# A helical minibinder against a Bacillales LysM protein

Target, a LysM domain-containing protein from Bacillales: MNHVVQPGENLWSIAARYGVSVQQIMRVNGITDPNRIYVGTVIQIPVGSSYSPSGPTQPSPTPPPTPGPGRNLERRVNSLEREVNQLGRRVERLEDRVRRIEGR

Starting binder, 80 residues: SMLMRVVRRSFEEDIHAAMMAFARMGNELKDTVRAGRPLSKRQRRMFTTMEAAYRYSVEEGLPENIQDYFRSVVEAVRAQ

Predicted starting complex, target first:
């Protein structure tokens, strides 16, 4: 499937929209630097099916769907917020360590 | 130097995971406002996180495609 990069998009937002990994998009397109994707660039999206009626392809086993309301989505959002904050702190610590190595 | 390669790889994986998490939040917020729906309390907390991420991306001089995405989310929510 082809996707034309729109203003305000990047490789991560496109990957999230199609439910694929950034690494898969990079691999299929021969991309080595995810920051060199510009508006108007056409990228191949490695989706499992482009037309569902003829696609018997079974995805890997997935967790069962939540039977009740959207409580699973709320838990995922809270988990993402916590994960993002933790990763942000780890990135800051790693950047500080790199700066020290470069300074010496 | 093999230890430094392992550390660098773990750092890159963490960045990709963080960027994917931000992208899921930002895409949901854009979809909500483009559908004309008000943000829930949870989604307003997500928006506060996106504002902080945008500020961080500018302060640290992250690549323009990253700053542009965060700005587009913040602008879309503020316009609605």
């Amino acid at each position: 499937m082809n996707h034309v990069v729109q203003p305000g998009e990047n490789l991560w937002s496109i990957a999230a929209r199609y439910g694929v990994s950034v690494q898969q998009i990079m691999r299929v397109n021969g991309i080595t630097d995810p920051n060199r994707i510009y508006v108007g660039t056409v990228i191949q999206i490695p989706v499992g099916s482009s037309y569902s009626p003829s696609g018997p392809t079974q995805p890997s086993p997935t967790p069962p769907p939540t039977p009740g309301p959207g409580r699973n989505l709320e838990r995922r959002v809270n988990s993402l917020e916590r994960e993002v904050n933790q990763l942000g702190r780890r990135v800051e610590r790693l950047e500080d360590r790199v700066r020290r190595i470069e300074g010496r | 130097s093999m230890l430094m390669r392992v550390v660098r790889r773990s750092f890159e994986e963490d960045i990709h995971a963080a960027m994917m998490a931000f992208a899921r939040m930002g895409n949901e917020l854009k979809d909500t406002v483009r559908a004309g729906r008000p943000l829930s309390k949870r989604q307003r907390r997500m928006f506060t996180t996106m504002e902080a991420a945008y500020r961080y991306s500018v302060e640290e001089g992250l690549p323009e495609n990253i700053q542009d995405y965060f700005r587009s989310v913040v602008e879309a929510v503020r316009a609605q």

The site had two parts. On the target's LysM fold, Trp12 and Ser13 offered a packing surface, flanked by loops bearing Gly8, Asn10 and Asn35. On its long C-terminal helix, Leu73, Val77, Leu80, Val84 and Leu87 formed a hydrophobic stripe among charged side chains.

All structures and binding effects here were inferred by computation, and none was measured. Each trial changed binder residues in the reference, the best design up to that point.

## The long helix and the rim of Trp12

Trial 1 put glutamate in place of Arg42 and arginine in place of Thr48, and the interface was plausibly more stable. Glu42 kept the arginine's packing on target Glu74 and Val77, but brought like charges together. Position 48 made no steady contact before or after. The binder's His16 gained packing on target Val22 and Gln23, while its Tyr56 lost a hydrogen bond to target Glu95. These contacts did not readily explain the gain, but this design became the reference.

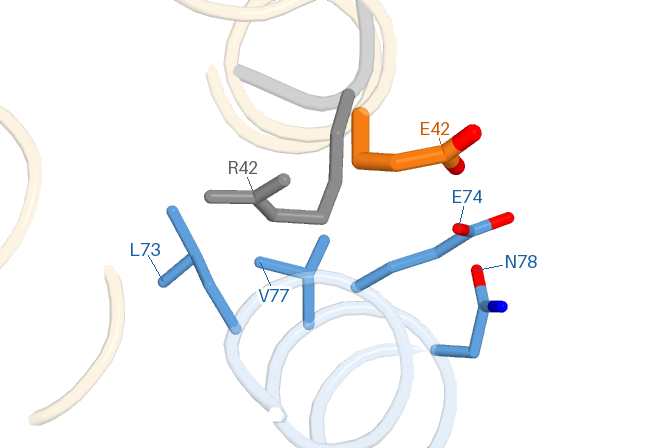
Glutamate in place of Arg42 near target Glu74 and Val77, with the old side chain gray, the new one orange and target residues blue. Here and below, any dashes link polar atoms that lie close in one sampled model; only those that persist from model to model count as bonds in the text.

Trial 2 used proline in place of Ile15, aspartate in place of His16, arginine in place of Glu42 and asparagine in place of Ile66. The predicted outcome was no real change in binding. Positions 15, 16 and 66 gave up packing, the latter two on target Trp12. The binder shifted, however, and its first helix picked up target Leu80, Glu83 and Leu87, perhaps in compensation. The reference stood.

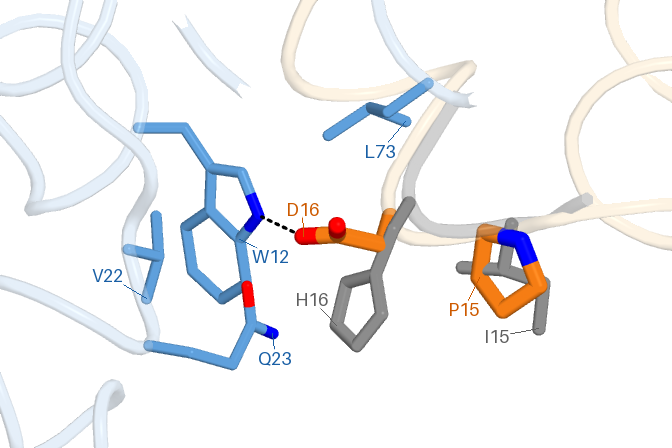
Aspartate in place of His16 and proline in place of Ile15, with the old binder overlaid on the new pose near target Trp12, Val22 and Gln23.

Trial 3 had serine in place of Ala18, leucine in place of Phe22, histidine in place of Lys30 and asparagine in place of Arg45. Predicted affinity was sharply lowered, and no reliable complex emerged. Phe22 had packed on target Val84, and Arg45 had bonded to target Asn78 and Glu81. Asparagine could not supply that salt bridge, though it was only one suspect.

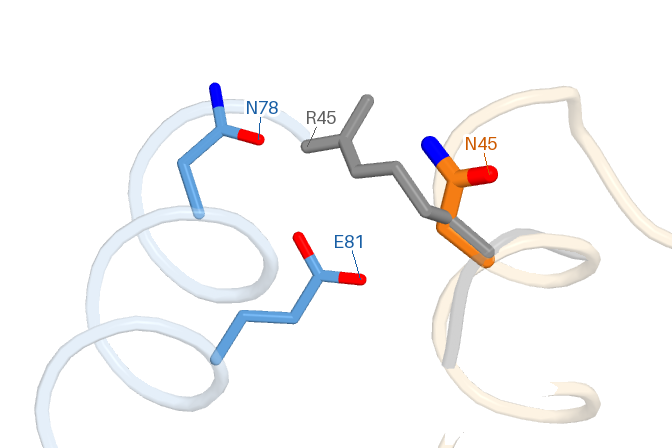
Asparagine in place of Arg45, overlaid on the earlier pose near target Asn78 and Glu81.

Trial 4, with valine in place of Ser10, methionine in place of Ala21, histidine in place of Asn27 and histidine in place of Pro63, gave impaired binding in the model. Val10 and Met21 both reached target Leu80. But the binder moved, and its Ala23, Lys30 and Asn65 lost contacts with target Trp12, Gly8 and Asn10, respectively. Extra bulk against the helix may have cost it some grip on the LysM fold.

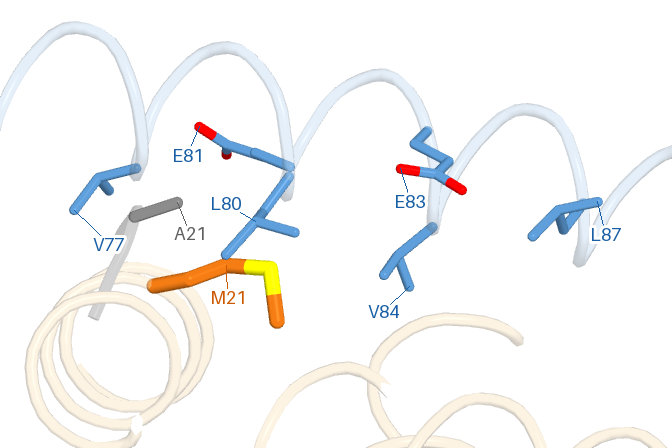
Methionine in place of Ala21 beside target Leu80, Glu81 and Val84.

Trial 5 introduced alanine in place of Ser10, arginine in place of Glu42, histidine in place of Arg45 and phenylalanine in place of Tyr69. The interface was plausibly more stable. In a shifted pose, position 45 left target Asn78 and Glu81 to pack on Val84, Leu87 and Gly88, hydrogen-bonding to the backbone at Val84 and Gly88. A compact ring suits a spot where glycine leaves the helix exposed.

Ala10 settled on target Leu80, and the binder's Met2 and Leu3 on target Leu87. Arg42 now lay away from target Glu74, and Phe69 kept contact with target Ser13 but not Asn10. No change could be credited alone, and all went into the new reference.

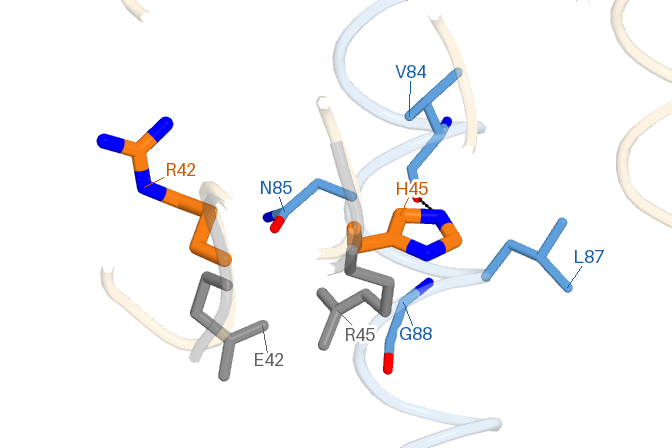
Histidine in place of Arg45 and arginine in place of Glu42, with the old binder overlaid on the new pose near target Val84, Asn85, Leu87 and Gly88.

## Trp12 and the neighboring surfaces

Trial 6 put leucine in place of Phe11 and aspartate in place of His16, and the outcome was a predicted loss of binding. Position 11 had no steady partner either way. Asp16 kept the hydrogen bond to target Trp12 but lost the packing. The histidine ring probably contributed, although trial 2 had absorbed its loss in a shifted pose.

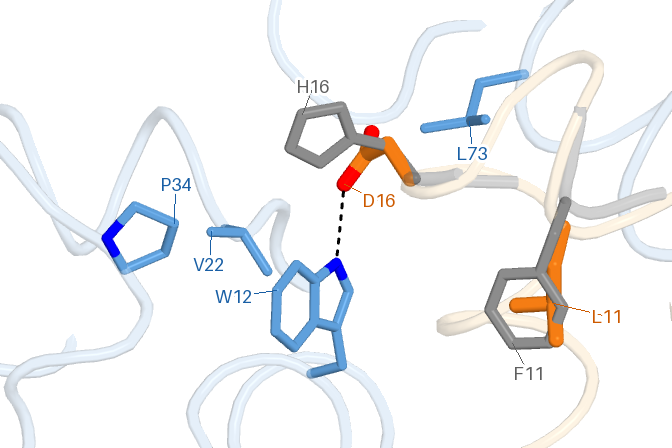
Aspartate in place of His16 and leucine in place of Phe11, with target Trp12, Val22 and Leu73.

Trial 7 used tyrosine in place of Met19, tyrosine in place of Ala21, serine in place of His45 and histidine in place of Thr49. Expected affinity fell steeply, leaving the binder's position uncertain. The original residues had packed on target Trp12, Leu80 and Val84. The tyrosines may have crowded the interface, while serine offered little to replace the histidine ring.

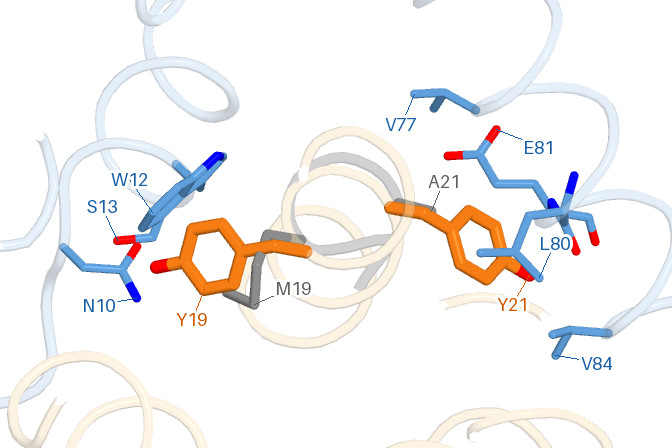
Tyrosines in place of Ala21 and Met19, overlaid on the earlier pose near target Trp12 and Leu80.

For trial 8, with valine in place of Ala23, tyrosine in place of Pro63, threonine in place of Asp68 and asparagine in place of Ser72, the model showed badly impaired binding and no trustworthy pose. Ala23 had nestled against target Trp12 and Ser13, where a branched side chain may not fit. Pro63's packing on target Asn35 and Ser72's bond to the target's Gly8 backbone were also at stake.

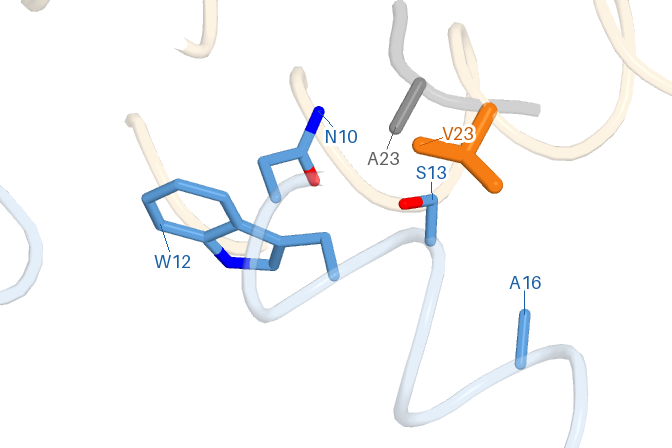
Valine in place of Ala23 beside target Trp12 and Ser13.

Trial 9 had phenylalanine in place of Val6, methionine in place of Ala21, glutamine in place of Met25 and aspartate in place of Asn27. The interface was plausibly far less stable, with no dependable pose. Val6, Ala21 and Met25 had lined the target's long helix, which now faced more bulk and polarity. Aspartate also lacks the amide hydrogens with which Asn27 could bond to the target's Ser13 backbone.

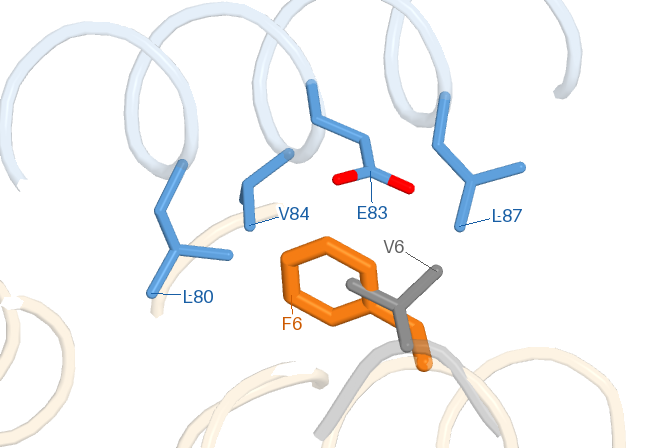
Phenylalanine in place of Val6, overlaid on the earlier pose near target Glu83 and Leu87.

## Gly88 and the LysM loops

Trial 10 put alanine in place of Val6 and arginine in place of His45, for a predicted loss of binding. Arg45 bonded to target Asn85 and Glu92, but approached the like charge of Arg89 and gave up histidine's backbone bonds and packing on Val84 and Leu87. Ala6 lost the packing on target Glu83. Close fit seemed to matter more than an added salt bridge.

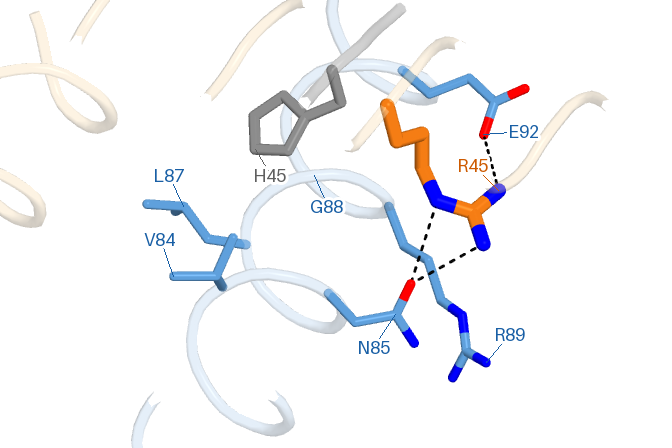
Arginine in place of His45 among target Asn85, Gly88, Arg89 and Glu92.

Trial 11 used phenylalanine in place of Arg9, glutamine in place of Asn27, phenylalanine in place of Arg34 and methionine in place of Phe69. Computed affinity was greatly lowered, and the complex could not be modelled reliably. Removing Arg34's like charge near target Arg17 might have helped. However, Arg9's salt bridge to target Glu83 went too, and both Asn27 and Phe69 had contacted target Ser13.

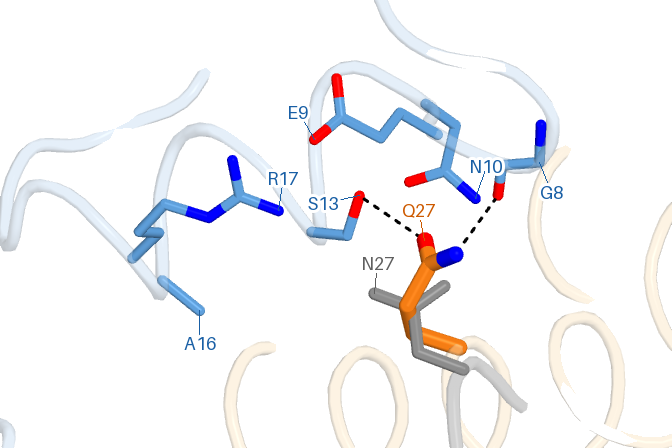
Glutamine in place of Asn27 near target Ser13, Ala16 and Arg17.

Trial 12, with leucine in place of Ala18, serine in place of Arg24, arginine in place of Asn65 and alanine in place of Asp68, gave severely impaired binding in the model and no convincing placement. Asn65 had hydrogen-bonded to target Asn10, Pro34 and Asn35, a close network that a long arginine would struggle to reproduce. Arg24's salt bridge to target Glu81 was also removed.

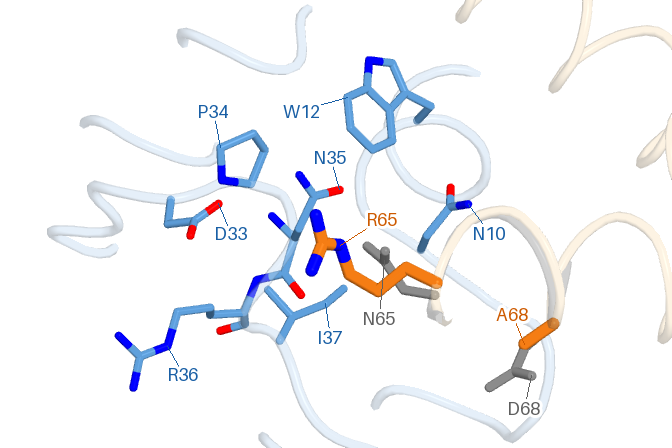
Arginine in place of Asn65 and alanine in place of Asp68, overlaid on the earlier pose near target Asn10, Pro34 and Asn35.

## Between Trp12 and Val77

After trial 13, isoleucine in place of Met20 and alanine in place of Asp31, the interface was plausibly as stable as before. Position 20 traded target Trp12 and Ala16 for Leu73 while keeping Val77. Asp31's salt bridge to target Arg17 disappeared, so it was apparently dispensable here. The reference was kept.

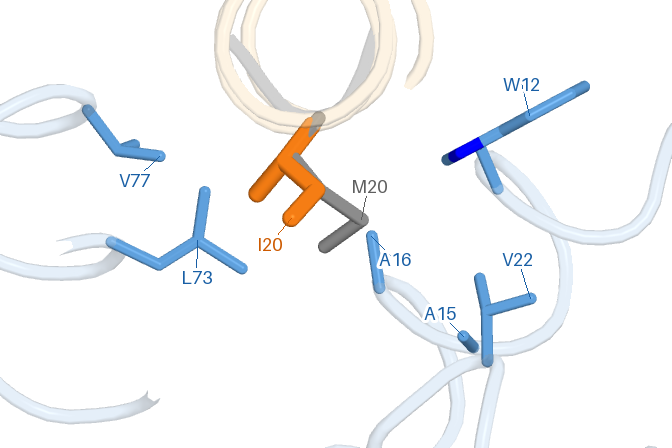
Isoleucine in place of Met20 between target Trp12, Leu73 and Val77.

Trial 14 put methionine in place of Ala17 and leucine in place of Met20, with no real change in predicted binding. Met17 packed on target Leu73, Arg76, Val77 and Leu80, which alanine had at most grazed, and Leu20 spanned target Trp12, Leu73 and Val77. The extra contact brought no clear benefit, and neither change was retained.

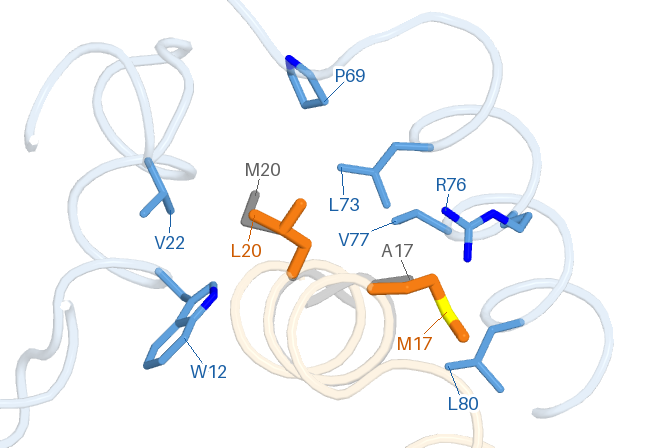
Leucine in place of Met20 and methionine in place of Ala17 near target Trp12, Leu73, Val77 and Leu80.

Trial 15 had phenylalanine in place of Met19 and arginine in place of Ala21, and predicted affinity dropped sharply. The two positions still touched target Trp12 and Leu80, respectively. But the binder shifted, and its first helix lost packing on target Glu83 and Leu87. The larger side chains probably displaced it.

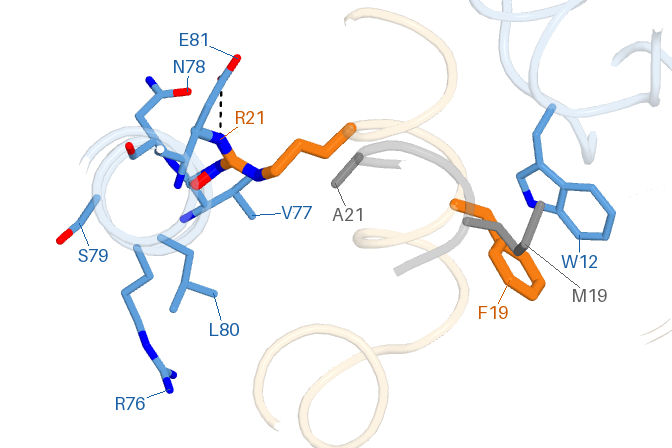
Arginine in place of Ala21 and phenylalanine in place of Met19 near target Leu80 and Trp12.

For trial 16, proline in place of Ala23 and proline in place of Ile66, modelled binding was heavily impaired and the pose unresolved. Both original residues had packed on target Trp12 from within helices. Proline lacks a backbone amide hydrogen and may have distorted those helices.

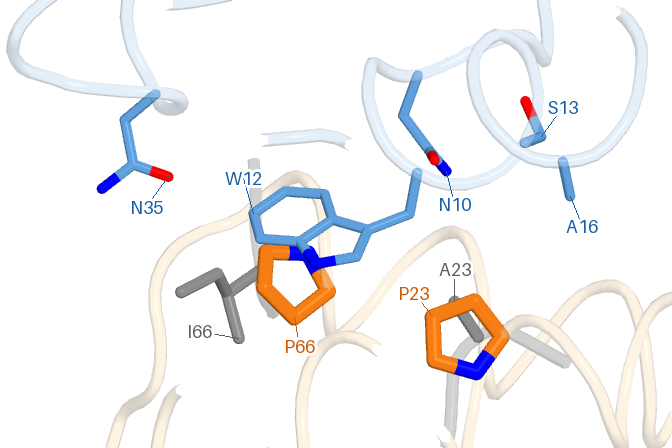
Prolines in place of Ala23 and Ile66 near target Trp12 and Ser13.

## Across both halves of the site

Trial 17 used glutamate in place of Val6, aspartate in place of His16, arginine in place of His45 and aspartate in place of Ile66. The interface was plausibly less stable. Glu6 moved from target Glu83 to Leu87, and both aspartates gave up packing on target Trp12, though Asp66 bonded to target Asn10. Arg45 again reached target Glu92 beside Arg89, without histidine's backbone bonds. The new polar contacts apparently did not repay the lost packing.

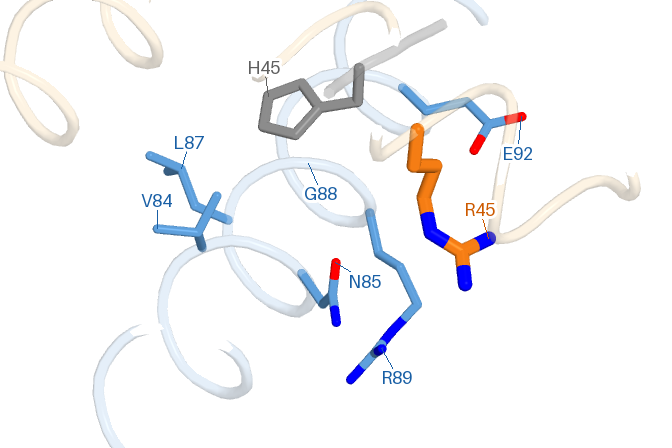
Arginine in place of His45 near target Gly88, Arg89 and Glu92.

Trial 18 put phenylalanine in place of Leu3, leucine in place of Ala17, isoleucine in place of Arg24 and histidine in place of Asp68. The outcome was a large predicted loss of binding, with no credible pose. Leu3 had packed on target Leu87, and Arg24 had paired with target Glu81. Since methionine had fitted at position 17, size there was not an obvious cause.

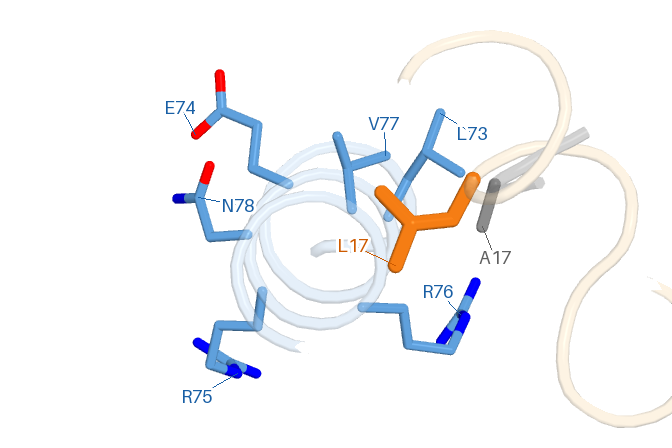
Leucine in place of Ala17, overlaid on the earlier pose near target Leu73, Arg76 and Val77.

Trial 19 had glycine in place of Met25, valine in place of Thr49, glutamate in place of Asp68 and leucine in place of Phe69. Expected affinity was much lower. Positions 49, 68 and 69 largely kept their partners, but Gly25 lost the packing on target Glu81 and Val84, and the binder's Met2 and Leu3 left target Leu87. Glycine was the likeliest cause, since it both leaves a gap and weakens a helix.

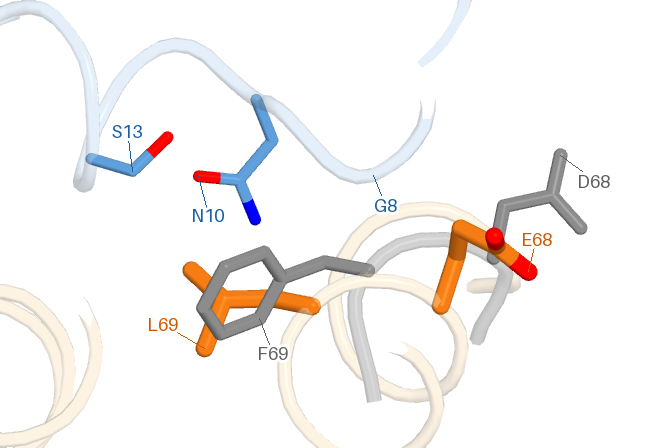
Leucine in place of Phe69 and glutamate in place of Asp68 near target Gly8, Asn10 and Ser13.

## What the target wants

The best design came from trial 5, with a confidently modelled interface and predicted binding far better than at the start. It carried Ala10, His45, Arg48 and Phe69, with position 42 back to arginine.

Final binder: SMLMRVVRRAFEEDIHAAMMAFARMGNELKDTVRAGRPLSKRQRHMFRTMEAAYRYSVEEGLPENIQDFFRSVVEAVRAQ

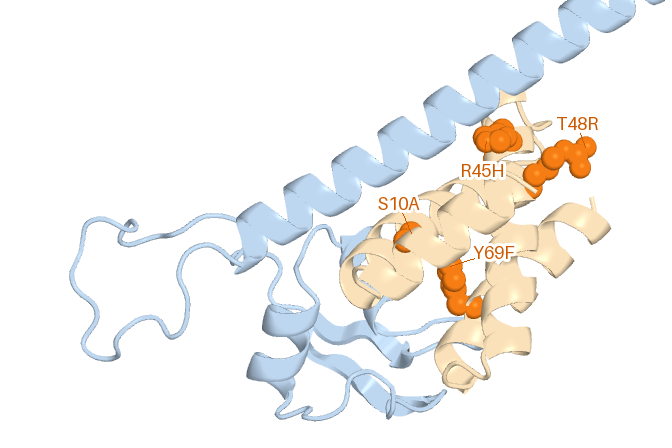
The final complex, with the target pale blue, the binder pale orange and side chains that differ from the start as orange spheres.

The predictions favored a binder holding both halves of the site, although changes always came in groups and individual roles remain inferences. Target Trp12 was best surrounded by the binder's His16, Met19, Ala23 and Ile66, with methionine, leucine or isoleucine at position 20. Short polar side chains, Asn27, Asn65 and Ser72, suited the nearby target backbone and loops.

Along the target's helix, the predictions favored small residues at binder positions 10 and 21 against Leu80, Met25 against Val84, Met2 and Leu3 against Leu87, and His45 beside Gly88. The binder's Arg9 and Arg24 complemented target Glu83 and Glu81. They disfavored designs with added bulk at positions 19, 21 or 23, proline or glycine at helical contact positions, or close packing traded for new salt bridges.